Biochemist: How does an antibody grip a patch crowded with arginine and lysine? Those side chains offer long, greasy stems, but their charged tips need water or a partner. Our target is a helix-turn-helix protein from Acidaminococcaceae.

Target sequence: MTKINMKTLTIKQEDRNPNSTESIAYRLNYIIRKRRYTAKEVASLTEDKTRGLKPISPATISLYINGKSAPNHSYTRRLARVLNVDPSWLSCDLPFDWINKPKQTPEVTELIEIYGRLNVKMQKNIMETARIAIAAMQNETNDKKNTDR

Starting antibody Fv: VH: DVQLQESGPSLVKPSQTLSLTCSVTGDSISLGAWSWIRKFPGNRLEYMGYVNPNGITNYNPSLKSRISITRDTSKNQYYLDLNSVTTEDTATYYCANEDLIYWGQGTLVTVSA VL: DIVLTQSPATLSVTPGNSVSLSCRASQSIGYELHWYQQKSHESPRLLIKYTSQRTSGIPSRFRGRGRGTRFRLSINSVETEDFGMYFCQQDFSLLLTFGGGTKLEIK

Folding the sequences together gives this model.
Amino acid sequence: MTKINMKTLTIKQEDRNPNSTESIAYRLNYIIRKRRYTAKEVASLTEDKTRGLKPISPATISLYINGKSAPNHSYTRRLARVLNVDPSWLSCDLPFDWINKPKQTPEVTELIEIYGRLNVKMQKNIMETARIAIAAMQNETNDKKNTDR
Amino acid sequence: DVQLQESGPSLVKPSQTLSLTCSVTGDSISLGAWSWIRKFPGNRLEYMGYVNPNGITNYNPSLKSRISITRDTSKNQYYLDLNSVTTEDTATYYCANEDLIYWGQGTLVTVSA
Amino acid sequence: DIVLTQSPATLSVTPGNSVSLSCRASQSIGYELHWYQQKSHESPRLLIKYTSQRTSGIPSRFRGRGRGTRFRLSINSVETEDFGMYFCQQDFSLLLTFGGGTKLEIK
């Protein structure tokens, strides 16, 4: 993302979906529509009289979807609860594809079996390697989505 | 894996209510939206409506007040009722998940005197 | 309601030839247009989501293009397994609609 030159931005389907899948604005609009809600329904569902929480207004949700404003951590958690998603997914701390639970393939089943056979030291090594790998993948994915402006 | 299966009668008389059940395994119906779609003879698809995670429904206006979609989250099932059917309601009925990736096999319902 | 008009209603093609299917929306729907294949006695299968994104397992001979009100599905070098019905579908509105379908049949 360099300086924006709005005059030269030619909208291409994947390059110019109005917001990236790595933005709260995109993910919020996506999940509201996927769950078949209106913004008004979501707004009313954020009310929690037990905790004294007033609803997030439909106008505020519209600002979030349009990228004109972003929810703070508290609002993000309230919206995520209403929409039945992980708050970390909504805040883009998880990859977009993680909204769905991964299926257990034969390879995943084998990995679980192998892990169970390892001693504690090797289990820790495997977990550290996996954490490094997933972080590297997330950085690589973000770089590809941000390239070529 | 998410699996959906329609069940119910294959023959319904005109003026009666068509009632179908969708049984879902591999996902909780309380966490997403769930749809009914039908395919007429002649291969036209019609989106009938949905029930969202909060239990709120929205229906195709062409079905007006004849349609009802309900659910029982404890059985992980959701239902279609279509009132006052005519022979024009003869179709294959499908249930589907919220992004229409997983569909049931479909059940042919014939409305005939 | 957003009306989706598909054309042609029927395409007869010899395997190996390429075809293009059209879908027109009654109002702009951005990129919110999806393509389904339905073979005889099967449930619809999602091919292309968001105009051009092939779903997992869909061969690269299927390509989608378009924006706004005009969309196309192209199939390069049609194979015998490709014959069947093709539907476009929009989810720009809360109530989804489908196009009338295009039947792809062997000539």

Structural biologist: The site centres on target residues Arg33, Lys34, Arg35, Arg36 and Tyr37, where a helix runs into a loop. Numbering is sequential along each chain; antibody residues carry VH or VL, and all others belong to the target. Every structure and binding effect here is computed, not measured.

Biochemist: VH Gly32, in CDR-H1, only grazes Arg35. What does Gly32Tyr do?

Structural biologist: Computed binding goes up sharply, and this variant becomes the reference, the design we build on and compare against. The tyrosine rests against Arg35 and the pose shifts. Its ring probably gives the arginine a surface that glycine cannot.

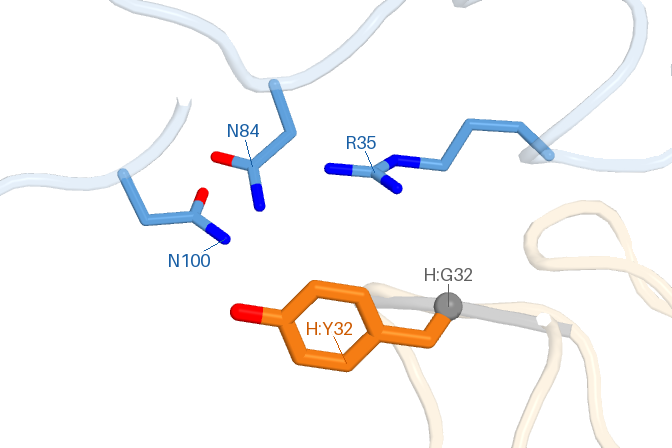
VH Gly32Tyr near Arg35, Asn84 and Asn100, with the old residue gray, the new one orange and target residues blue. Throughout, dashed lines are the polar contacts of just the one model drawn; the text counts only contacts that most of the models share.

Biochemist: Suppose VH Tyr32Glu offers Arg35 an acid instead, while VL Leu94Asn replaces a leucine touching Arg36 and Tyr37?

Structural biologist: The pair is predicted to weaken binding greatly. No reliable pose emerges, but losing two packing surfaces may cost more than the charge repays.

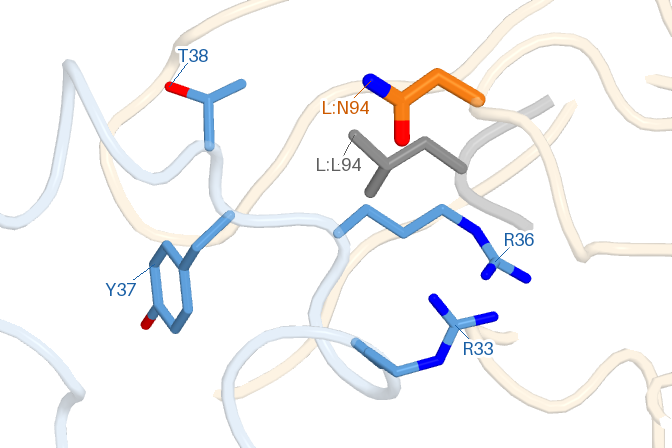
VL Leu94Asn beside Arg33, Arg36, Tyr37 and Thr38.

Biochemist: VH Tyr50, in CDR-H2, lies against Arg36. What about Tyr50Thr?

Structural biologist: It underperforms badly in silico. Threonine still touches Arg36 in a shifted pose, which suggests that the broad aromatic face matters more than contact alone.

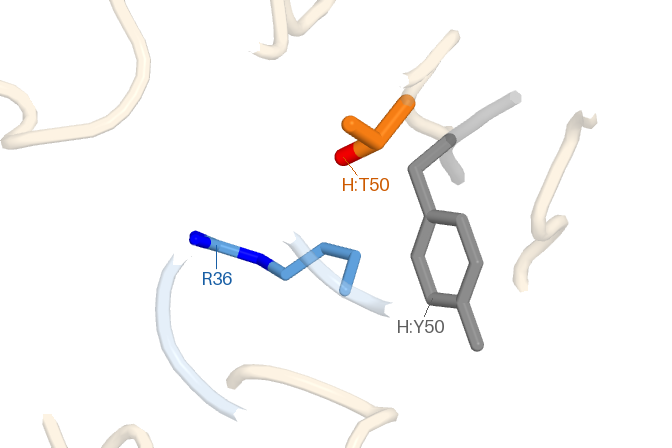
VH Tyr50Thr next to Arg36.

Biochemist: And VH Tyr32Gly, at the Arg35 contact, with VH Ile101Thr, at a CDR-H3 position with no lasting target contact?

Structural biologist: Computed binding goes down steeply. Glycine hardly reaches Arg35, threonine finds no steady partner, and the pose moves. That fits the tyrosine's earlier benefit, though the threonine may also contribute.

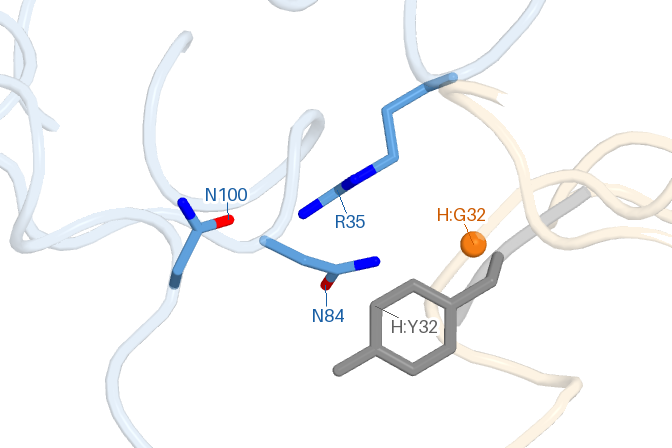
VH Tyr32Gly with Arg35, Asn84 and Asn100.

Biochemist: VH Pro53 sits against Arg35 and Tyr37, and VL Asp91, in CDR-L3, makes a backbone hydrogen bond to Arg33. How do VH Pro53Leu and VL Asp91Ser fare?

Structural biologist: They are predicted to strengthen binding, and both enter the reference. Each position keeps its contacts. As the pose adjusts, VH Leu31 gains a backbone hydrogen bond to Asn84, while VH Asn52 loses a hydrogen bond to Glu41. Replacing proline may let CDR-H2 settle differently, but I cannot separate the two substitutions.

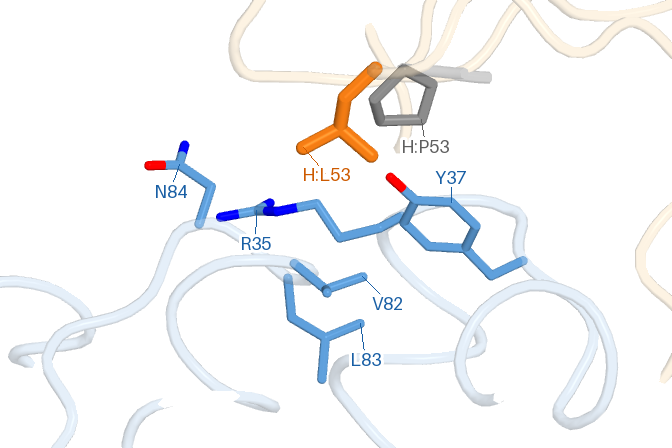
VH Pro53Leu among Arg35, Tyr37, Val82, Leu83 and Asn84.

Biochemist: Take VH Leu53Phe, VH Asn54Trp, VH Glu98Gln and VL Tyr50Met together. The leucine touches Arg35 and Tyr37, the asparagine Tyr37 and Leu45, and the tyrosine Tyr30. The glutamate forms salt bridges with Lys34 and Arg35.

Structural biologist: This variant is predicted to diminish binding severely, and its placement is uncertain. Neutralizing an acid that serves two basic residues is a plausible cause, as is crowding in CDR-H2.

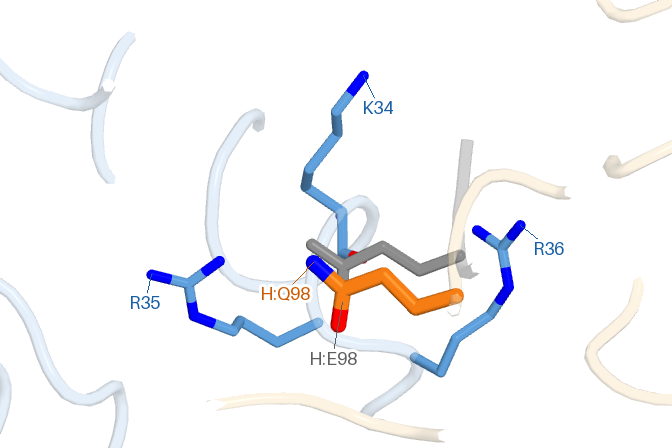
VH Glu98Gln alongside Lys34, Arg35 and Arg36.

Biochemist: What about VH Ala33Ser, VH Asn54Tyr, VH Ile56Arg and VL Phe92Tyr? The alanine meets Arg35 and Arg36, the asparagine Tyr37 and Leu45, and the isoleucine Glu41. The phenylalanine has a backbone hydrogen bond to Arg33.

Structural biologist: Computed binding goes far down, with no trustworthy pose. An extra arginine could be unwelcome near so basic a site, even with Glu41 nearby, but any of the four might be responsible.

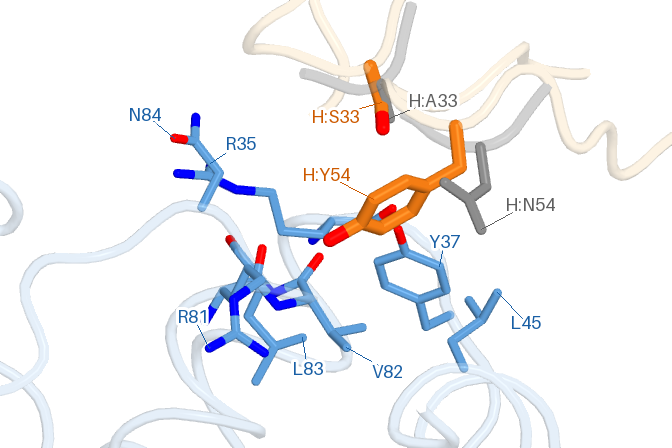
VH Asn54Tyr and VH Ala33Ser overlaid on the reference pose, near Arg35, Tyr37, Leu45 and Val82.

Biochemist: VH Leu53Val shortens the side chain against Arg35 and Tyr37, and VL Phe92Trp enlarges the residue bonded to Arg33. What happens?

Structural biologist: In silico, the pair underperforms by a wide margin. Its contacts cannot be assigned with confidence; valine may reach too little, or tryptophan may need too much room.

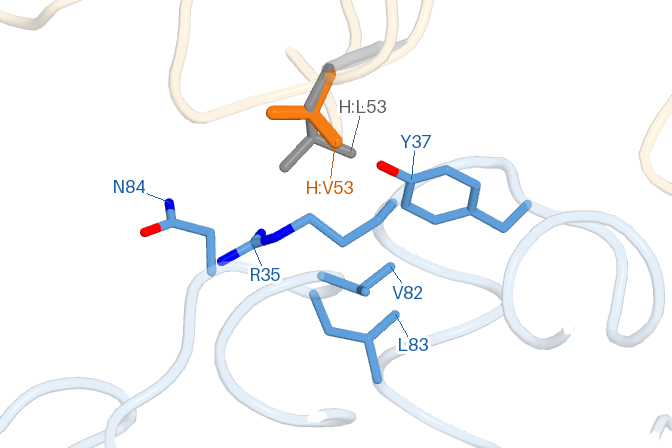
VH Leu53Val overlaid on the reference pose, near Arg35, Tyr37 and Val82.

Biochemist: VH Asn52 hydrogen-bonds to the backbone of Arg36, and VH Asp99 forms a salt bridge with Lys34. What of VH Asn52Ser with VH Asp99Lys?

Structural biologist: They are predicted to weaken binding drastically. Lacking a dependable pose, I can only infer that the new lysine repels Lys34 and that serine may fall short of the backbone.

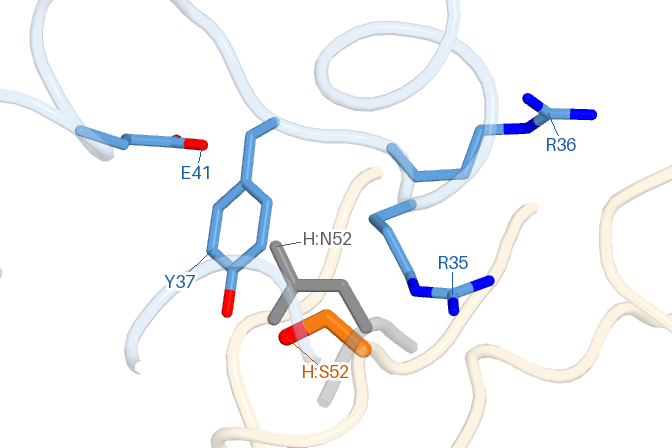
VH Asn52Ser overlaid on the reference pose, with Arg35, Arg36, Tyr37 and Glu41.

Biochemist: And changing only that partner of Lys34, with VH Asp99Met?

Structural biologist: Computed binding goes down. Methionine lies against Lys34, and in the shifted pose VH Tyr50 gains a hydrogen bond to the Arg36 backbone. Apparently these do not make up for the salt bridge.

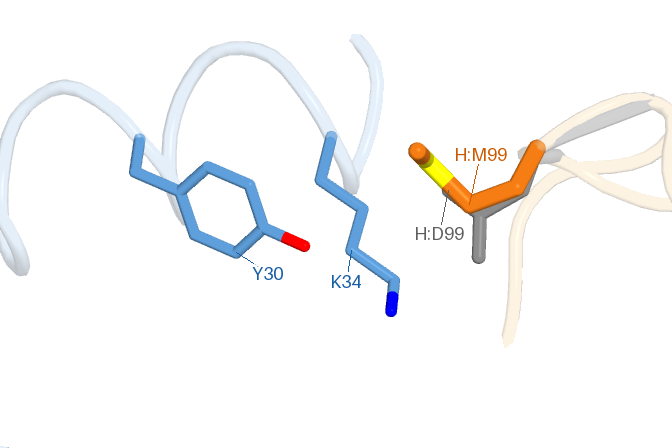
VH Asp99Met near Tyr30 and Lys34.

Biochemist: VH Asn54 contacts Tyr37 and Leu45, while VL Leu94 contacts Arg36 and Tyr37. How about VH Asn54Leu plus VL Leu94Tyr?

Structural biologist: That combination is predicted to diminish binding greatly and yields no convincing pose. The VH position may prefer a polar group, or the VL position may not accommodate a ring.

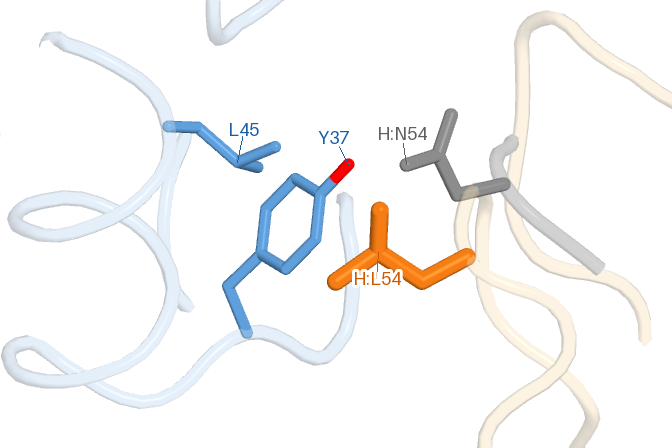
VH Asn54Leu beside Tyr37 and Leu45.

Biochemist: Now VH Asn54His, at that same Tyr37 and Leu45 contact, comes with VL Glu32Asp, VL Phe92Arg and VL Leu96Val. Beforehand, the glutamate has a salt bridge to Arg33, the phenylalanine a backbone hydrogen bond to it, and the leucine leans on Arg36.

Structural biologist: The set is predicted to boost binding, and all four pass into the reference. Histidine keeps both contacts, hydrogen-bonds to Tyr37 and reaches Val82. Aspartate preserves the salt bridge, and as the pose shifts, VL Leu94 gains a backbone hydrogen bond to Arg36. Yet valine scarcely meets Arg36, and the new arginine puts positive charge near Arg33. The gains presumably outweigh these apparent costs, so not every substitution need be helpful.

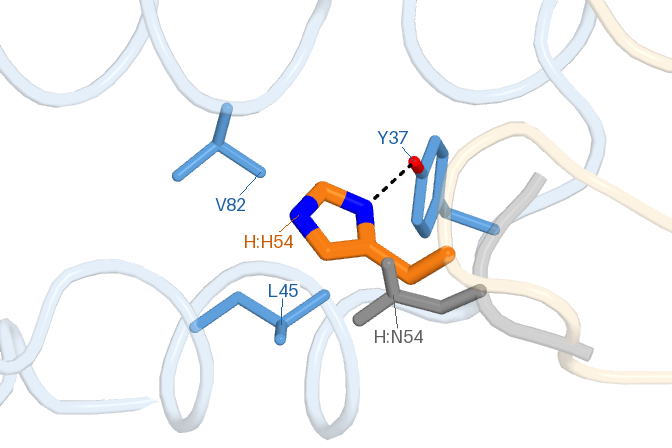
VH Asn54His with Tyr37, Leu45 and Val82.

Biochemist: What if VH His54Ile alone replaces that histidine against Tyr37, Leu45 and Val82?

Structural biologist: It underperforms heavily in silico. Isoleucine still touches Tyr37 and Leu45, but the hydrogen bond and the Val82 contact disappear. This isolates the histidine's value and suggests that hydrophobic contact alone is insufficient here.

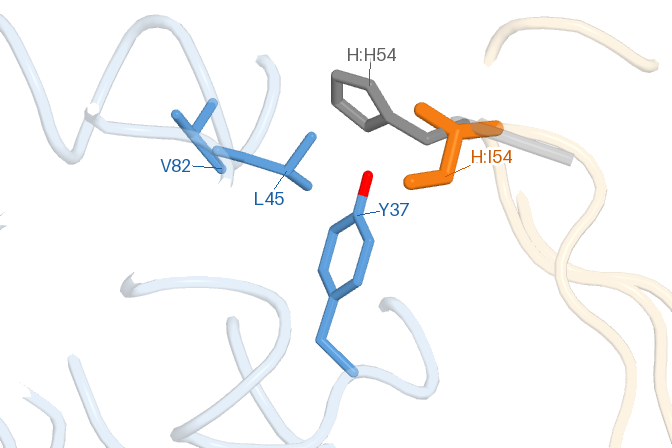
VH His54Ile with Tyr37, Leu45 and Val82.

Biochemist: Consider VH Leu31Trp, VH Leu53Tyr, VL Ser91Asp and VL Arg92Tyr. The first leucine touches Asn84, and the second Arg35 and Tyr37. The serine has a backbone hydrogen bond to Arg33, with the arginine close by.

Structural biologist: Computed binding goes down substantially, so the reference stands. Aspartate adds a salt bridge to Arg33, which the neighbouring tyrosine only brushes. Tryptophan keeps a backbone hydrogen bond to Asn84 but loses the packing, and VH Tyr53 merely skims Tyr37, Val82 and Asn84. In the altered pose, VH Ala33 leaves Arg35, and VL Leu94 loses its Arg36 hydrogen bond and Tyr37 contact. The larger rings may unseat the interface despite the better charge pairing.

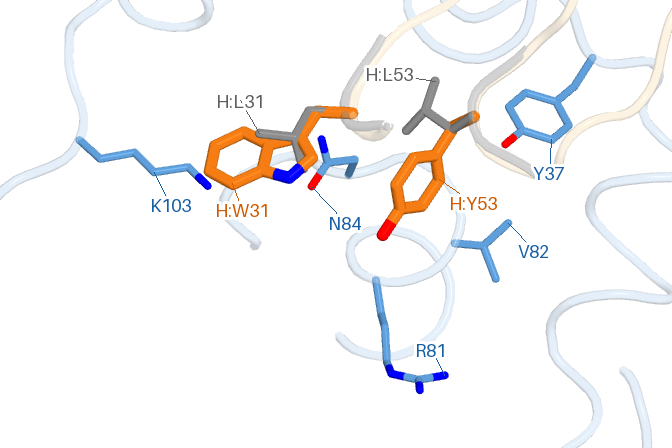
VH Leu53Tyr and VH Leu31Trp near Tyr37, Arg81, Val82, Asn84 and Lys103.

Biochemist: Which design comes out best overall?

Structural biologist: The one carrying VH Gly32Tyr, Pro53Leu and Asn54His, with VL Glu32Asp, Asp91Ser, Phe92Arg and Leu96Val. It far outperforms the starting antibody in silico, and its interface is modelled with confidence.

Final design: VH: DVQLQESGPSLVKPSQTLSLTCSVTGDSISLYAWSWIRKFPGNRLEYMGYVNLHGITNYNPSLKSRISITRDTSKNQYYLDLNSVTTEDTATYYCANEDLIYWGQGTLVTVSA VL: DIVLTQSPATLSVTPGNSVSLSCRASQSIGYDLHWYQQKSHESPRLLIKYTSQRTSGIPSRFRGRGRGTRFRLSINSVETEDFGMYFCQQSRSLLVTFGGGTKLEIK

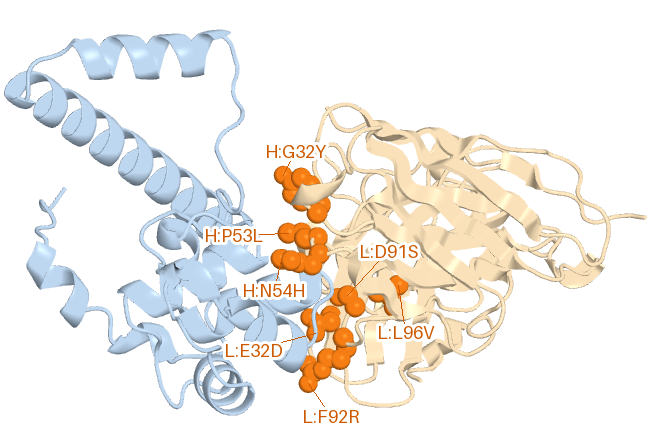
The whole final complex, with the target pale blue, the antibody pale orange and side chains that differ from the start as orange spheres.

Biochemist: So what does this target want from a binder?

Structural biologist: The predictions favor meeting its basic residues with both acids and rings. VH Glu98 pairs with Lys34 and Arg35, VH Asp99 with Lys34, and an acid at VL position 32 with Arg33, while VH Tyr32 and VH Tyr50 cover Arg35 and Arg36. Around Tyr37, they favor leucines at VH 53 and VL 94, a hydrogen-bonding histidine at VH 54, and VH Asn52 holding the Arg36 backbone.

The evidence is cleanest for the two VH tyrosines, VH His54 and VH Asp99, each isolated by a single substitution. The predictions argue against shrinking those rings or trading those polar partners for hydrophobic side chains. More tentatively, since the substitutions come in groups, they disfavor bulky aromatics at VH 31 and VH 53, and rings larger than histidine at VH 54.